A binder for the bacterial flagellar protein FlbD faces a mixed chemical problem. The site offers the edge of a beta strand, lined with charged side chains, beside a helix where valines and leucine sit among acidic and basic residues. One small protein has to fit against backbone, greasy surface and charge at once.

The FlbD sequence: MIRLTRLNGSEFVLNAELIREVEATPDTILTLVSGERLLVRDGVDDVVAAVLEYRRTVYQGMPNQGGNDA

The starting design, an 84-residue minibinder: SPRRLSRAEALRILRRAIAANANDPDTAARLTEILRRIEEADPDTNYNADAYPEDGGLILVIEEVAPSGTRRYYFIKKSELNPQ

In silico complex, binder last:
């Protein structure tokens, strides 16, 4: 789950796995797997980072797992 | 650590994933729409793709940067890339 803020300032929690795309024009628009589109105050880079952190936490465990592939 | 992919590599991965999802038409249709958007994009559109090989959760993130500066990100998860 990731925390997001609607344009009206209300916060909500979204299952990050539902997000299929994020667009910045100039508002941040999420398109969900259902096709539903949500506008949020969060910056596009912040949304992408939140999705990636969610997946790292859910699939890799501890958040501080460093990259050891090099 | 993400691995940067060329546009051609990203398209090959998408085509392979579409074929792999022949028995999941909703997933195949979504991946096909992404592929078509990339193929039909303005020639000056820049695409960057990063693969995040994570334990049990590989994700492909495709960044699209239009000439206007508009940015769009597509998230494609492991189950869509390798449904087997």
């Amino acid at each position: 789950m990731i925390r997001l803020t609607r344009l009206n300032g209300s916060e909500f929690v979204l299952n990050a796995e539902l997000i299929r795309e994020v667009e910045a024009t100039p508002d941040t628009i999420l398109t969900l797997v259902s096709g539903e589109r949500l506008l949020v105050r969060d910056g596009v880079d912040d949304v992408v980072a939140a999705v990636l952190e969610y997946r790292r936490t859910v699939y890799q465990g501890m958040p501080n797992q460093g990259g050891n592939d090099a | 650590s993400p691995r940067r992919l060329s546009r051609a590599e990203a398209l090959r991965i998408l085509r392979r994933a579409i074929a792999a999802n022949a028995n999941d038409p909703d997933t195949a249709a979504r991946l096909t729409e992404i592929l078509r958007r990339i193929e039909e994009a303005d020639p000056d559109t820049n695409y960057n793709a990063d693969a995040y090989p994570e334990d049990g959760g590989l994700i492909l993130v495709i960044e699209e940067v239009a000439p206007s500066g508009t940015r769009r990100y597509y998230f494609i998860k492991k189950s869509e890339l390798n449904p087997q």

The binder lays its third strand along the target's strand edge, while its first two strands reach the helix. All structures here are computed, and every verdict on binding comes from a predicted score for the interface, with nothing measured. Each mutant is built on and compared with the template, the best design so far, and a substitution is kept only if it scores above that template.

## Y73R

Binder Y73, in the third strand, hydrogen-bonds backbone to backbone with target V22 and rests its ring on target V44 and V48. With arginine here, the mutant scores far below the template and cannot be placed reliably on FlbD. A charged group is probably a poor partner for these valines.

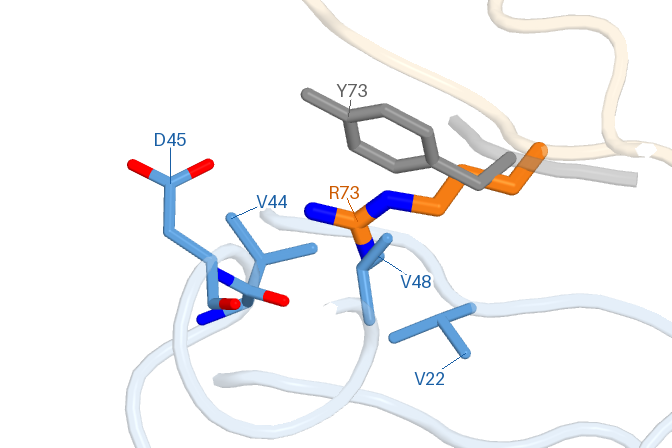
Y73R laid onto the template's pose, with the old side chain gray, the new one orange, and target V22, V44, D45 and V48 blue. In every panel, a dashed line is a polar contact in that particular model; a bond that most other predictions lack is treated as absent in the text.

## R72F

Next door, binder R72 lies against target E23 and forms a salt bridge with it. Phenylalanine is predicted to impair binding. The ring still touches E23 but cannot pair with its charge, which likely explains the loss, though contacts also shift around target R55 and Y59.

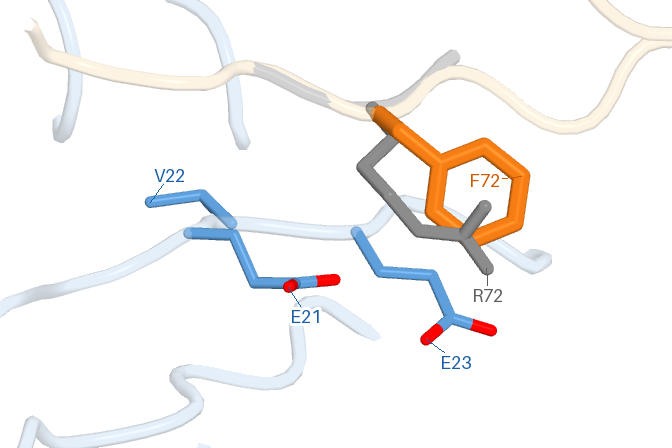
R72F beside target E21, V22 and E23.

## L58F

Binder L58, in the second strand, only grazes target R55. Predicted affinity is much lower with phenylalanine, and no dependable pose emerges. The contacts do not explain this, although a larger ring might disturb the binder's own fold.

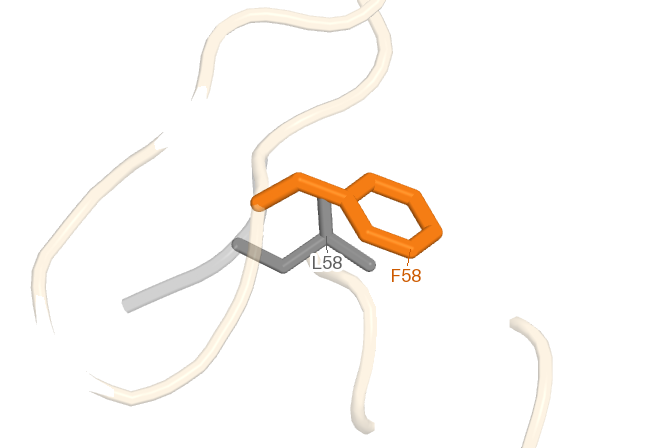
L58F, with no target residue close enough to be drawn.

## F75Y

Binder F75, in the third strand, nestles among target I19, V22, V48 and V51, and its backbone pairs with target R20. The tyrosine mutant scores far below the template, with its position on the target uncertain. The only addition is a hydroxyl, which would presumably have to shed water to enter this hydrophobic pocket.

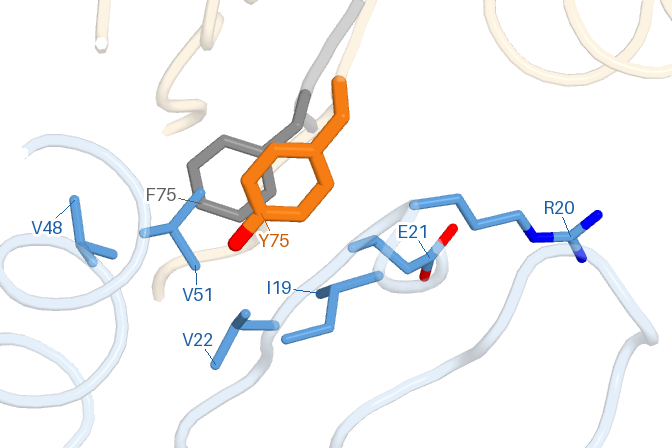
F75Y laid onto the template's pose, among target I19, R20, V22, V48 and V51.

## R37Y

From the binder's second helix, R37 forms a salt bridge with target E21 while sitting near the like charge of target R20. Tyrosine is predicted to impair binding severely, and the complex has no trustworthy arrangement. Losing the attraction to E21 may cost more than relief from R20 returns.

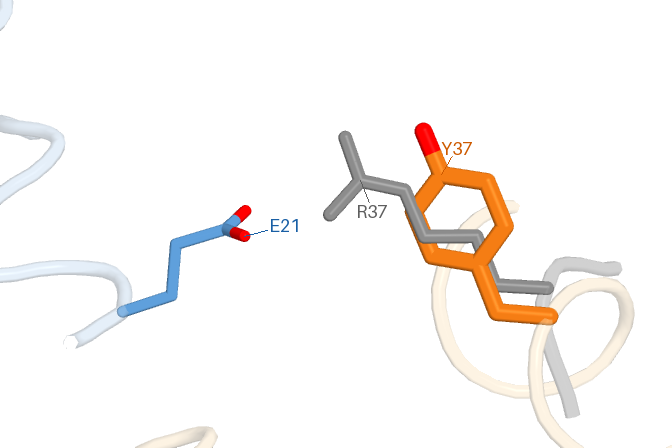
R37Y next to target E21.

## Y73D

This substitution puts aspartate in place of the binder ring that covers target V44 and V48. Predicted affinity is far lower. D73 keeps the backbone bond to target V22 and touches V48, but no longer reaches V44, which binder R71 now contacts. Binder G57 also loses its backbone hydrogen bond to target R55. As with arginine, charge seems ill suited to the valine patch.

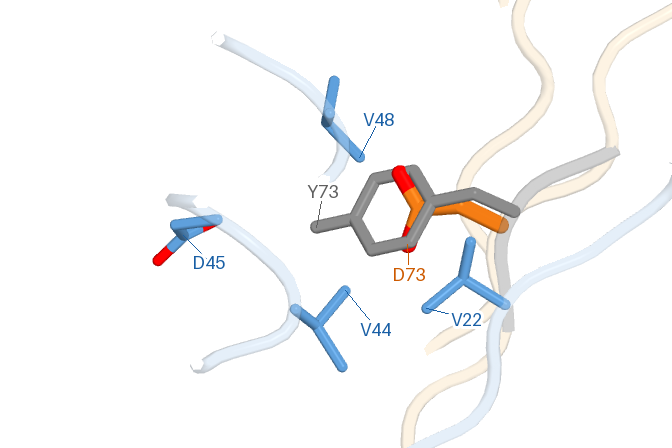
Y73D with target V22, V44, D45 and V48.

## R71Y

Binder R71, in the third strand, pairs its backbone with target A24 and its charge with target D45. With tyrosine, the design scores below the template. The backbone bond survives and the ring leans on target V44, but that packing apparently fails to repay the lost salt bridge.

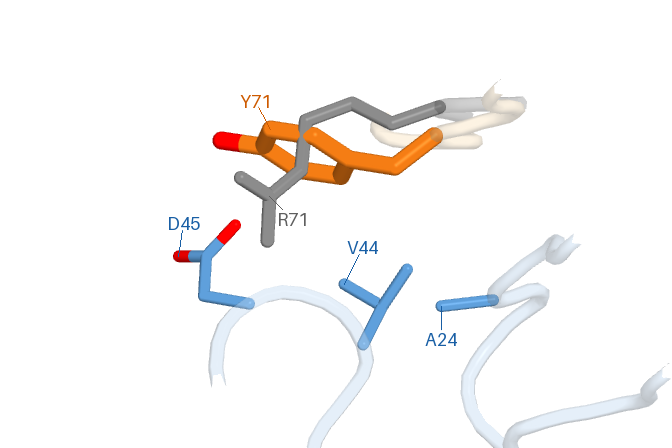
R71Y near target A24, V44 and D45.

## E54T

Binder E54, in the first strand, has no consistent contact with FlbD. Threonine leaves predicted affinity about the same, so the template stands. Binder T54 and D55 both come to touch target Y59, while binder G57 loses its hydrogen bond to target R55. These changes may simply cancel.

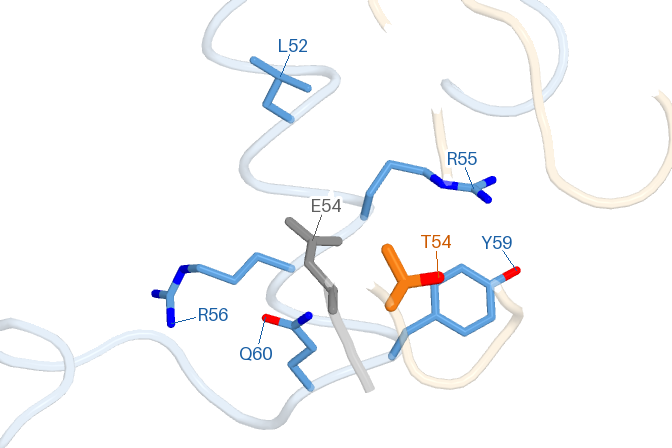
E54T facing target L52, R55, R56, Y59 and Q60.

## E54Y

The same unengaged binder glutamate now becomes tyrosine. This mutant scores above the template and takes its place. Y54 lies against target R55 and Y59, though the bond from binder G57 to R55 again disappears. A broad ring can cover more of the helix than threonine can, which plausibly tips the balance in this setting.

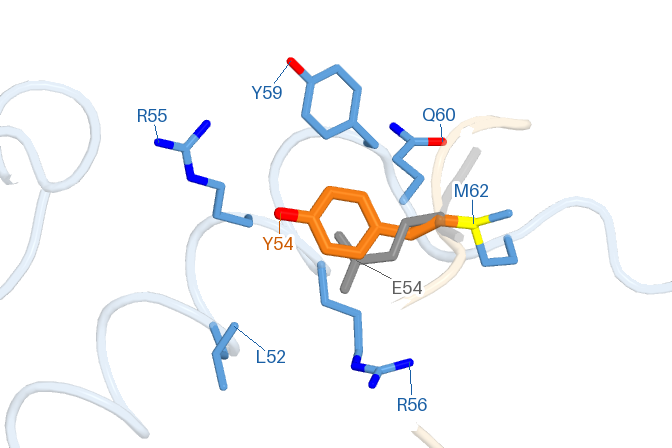
E54Y alongside target R55, R56, Y59 and their neighbours.

## I59F

Binder I59, in the second strand, rests against target R55. Phenylalanine is predicted to improve binding, and the template now carries E54Y+I59F. F59 keeps the R55 contact and extends to target L52, while binder D55 gains a salt bridge with R55. The ring probably fills the space between the leucine and the arginine's hydrocarbon stem more fully.

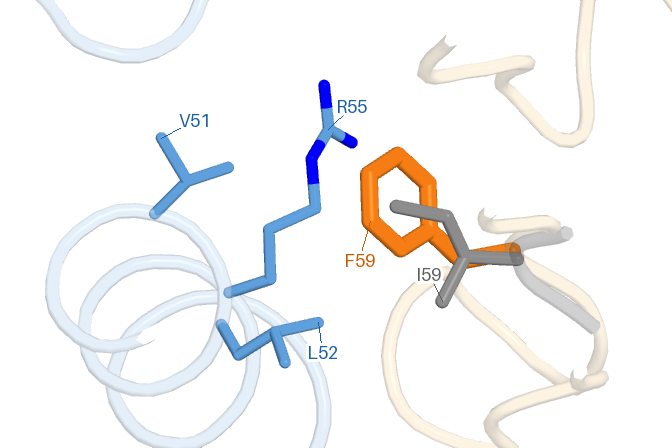
I59F against target V51, L52 and R55.

## R71F

Phenylalanine replaces binder R71, the partner of target A24 and D45. Predicted affinity falls far below the template's, and the binder finds no well-defined pose. As with tyrosine, the missing positive charge is the likely cause. The two rings are tested on different templates, so the steeper drop cannot be pinned on the absent hydroxyl.

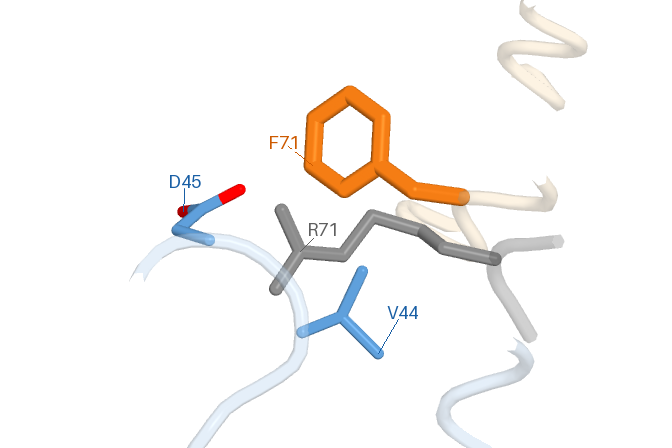
R71F near target V44 and D45.

## Y73H

Histidine brings a smaller, more polar ring to binder position 73, where tyrosine spans target V44 and V48. The mutant scores below the template. H73 holds the backbone bond to target V22 and the V48 contact but lets go of V44. The penalty is milder than for arginine or aspartate, suggesting that a mostly neutral ring does part of tyrosine's job.

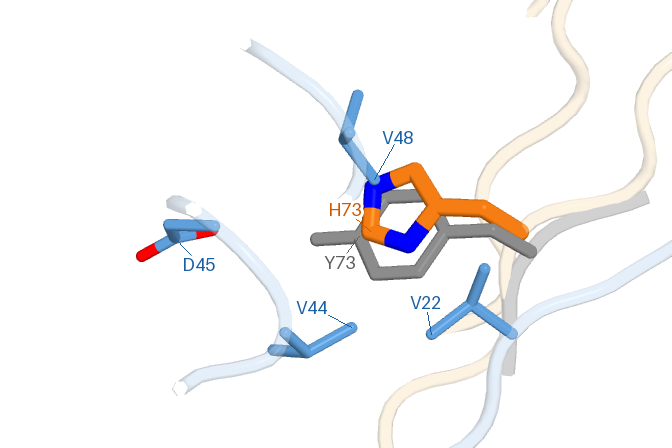
Y73H with target V22, V44, D45 and V48.

## K77V

Binder K77, in the loop after the third strand, only brushes target E17 and R55 in this template. Valine is predicted to impair binding greatly, leaving the docking unresolved. Such light contacts hardly explain that. However, K77 forms a salt bridge with E17 in the starting design, so its charge and reach may matter more than this one structure suggests.

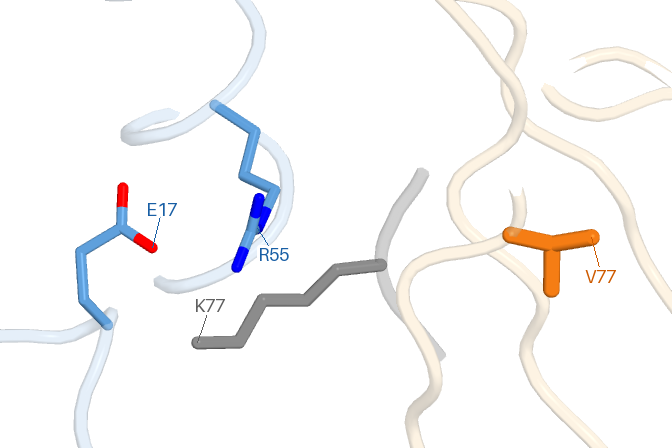
K77V laid onto the template's pose, near target E17 and R55.

## Y52S

In the first strand, binder Y52 presses its ring against target L52. The serine mutant scores far below the template. S52 makes no lasting contact with FlbD, and binder Y54 comes away from target R55, although binder K77 regains its salt bridge with target E17. Serine is probably too small and polar to cover the leucine.

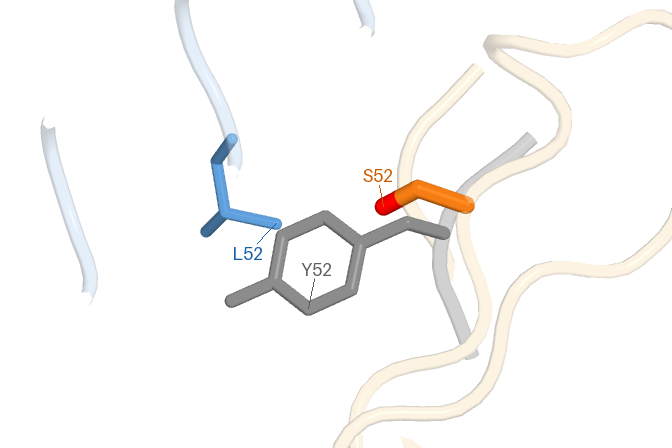
Y52S opposite target L52.

## Y52I

Isoleucine is the next replacement for the binder tyrosine on target L52. Predicted affinity is lower, though less drastically than with serine. I52 just skims the leucine, binder Y54 shifts from target R56 to Y59, and binder D55 loses its salt bridge with target R55. Hydrophobicity alone seems insufficient without the ring's reach.

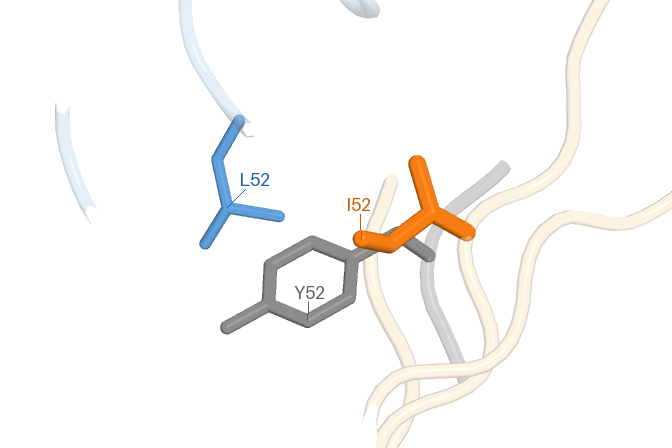
Y52I opposite target L52.

## R72E

Glutamate reverses the charge of binder R72, the salt-bridge partner of target E23. The mutant scores far below the template and yields no credible pose. An acid here would likely repel E23, which fits a heavier penalty than neutral phenylalanine incurs.

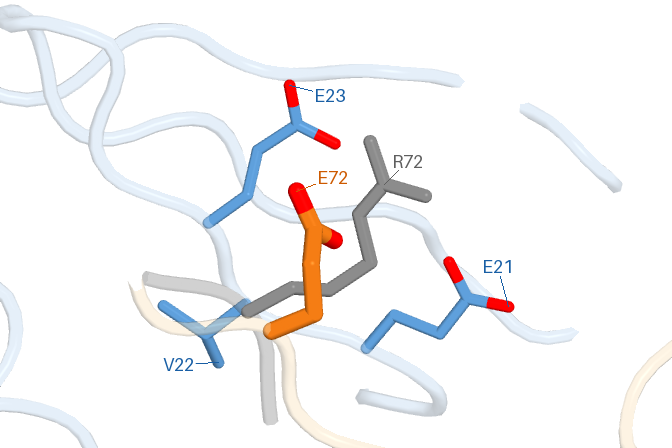
R72E beside target E21, V22 and E23.

## R71K

Lysine takes over from binder R71, which bonds with target A24 and D45. Predicted affinity is essentially unchanged, and the template keeps arginine. K71 preserves both interactions, though binder T70 leaves target T25 and binder D55 loses its bridge to target R55. Set beside the aromatic mutants, this points to positive charge as the feature that counts.

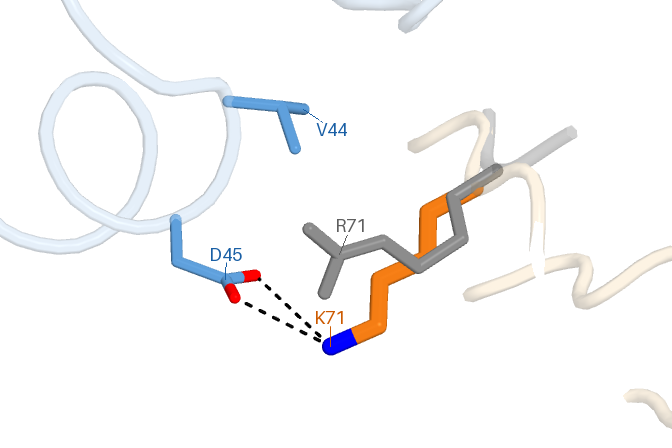
R71K near target V44 and D45.

## Y54E

Binder Y54, which in this template lies against target R55 and R56, returns to glutamate. The reversal is predicted to improve binding and becomes the template. E54 now forms a salt bridge with target R55, in place of binder D55, and touches target Y59. Binder K77 also engages target E17 through packing, a salt bridge and a hydrogen bond to its backbone.

Tyrosine scores above glutamate when binder position 59 is isoleucine, and below it when that position is phenylalanine. Perhaps F59 settles target R55 where glutamate can reach it.

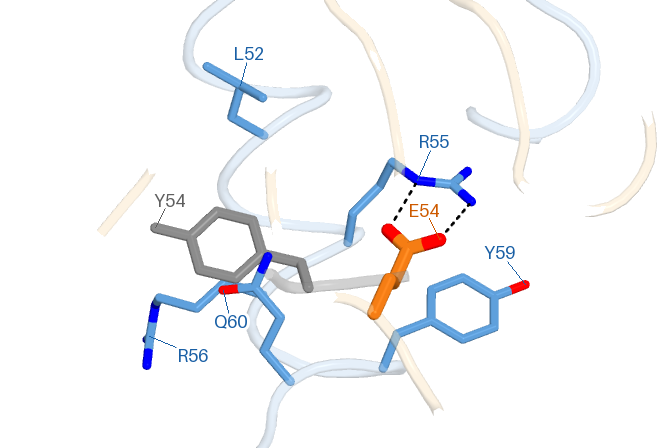
Y54E facing target L52, R55, R56, Y59 and Q60.

## Y74F

Binder Y74, in the third strand, lies against target E21. The phenylalanine mutant scores about level with the template and is not kept. F74 makes the same contact, so the hydroxyl appears to contribute little.

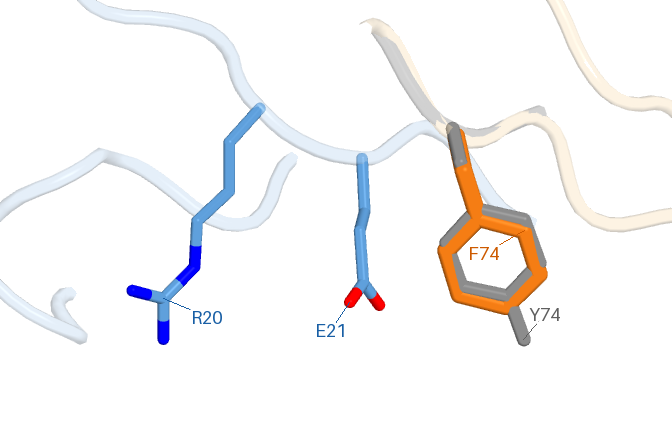
Y74F beside target R20 and E21.

## What FlbD asks of a binder

The best design overall comes from the Y54E reversal: SPRRLSRAEALRILRRAIAANANDPDTAARLTEILRRIEEADPDTNYNADAYPEDGGLFLVIEEVAPSGTRRYYFIKKSELNPQ

It differs from the start only by I59F, yet its predicted affinity is far higher, and its interface is modelled with confidence.

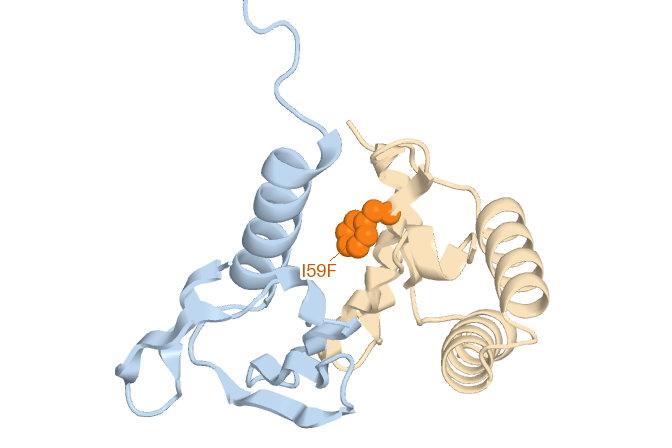
The final complex, with FlbD pale blue, the binder pale orange and the I59F side chain as orange spheres.

The predictions favor a binder strand whose backbone pairs with target R20, V22 and A24, with aromatic rings covering the nearby hydrophobic surface. Binder F75 fills the pocket of target I19, V22, V48 and V51, and binder Y73 spans target V44 and V48. Binder Y52 and F59 cover target L52, with F59 also resting on target R55. At binder position 74, tyrosine and phenylalanine serve about equally.

Around that core, the predictions favor complementary charge: arginine or lysine at binder position 71 for target D45, arginine at 72 for target E23, and lysine at 77 for target E17. Once binder F59 is present, they prefer glutamate at 54 for target R55, a reminder to retest a position after its neighbours change.

They disfavor trading those basic residues for neutral or acidic ones, adding a hydroxyl at binder position 75, putting charge or a smaller ring at 73, and shrinking 52. Binder R37 and L58 also fare poorly with the aromatic replacements tried, even though neither is among the final interface contacts.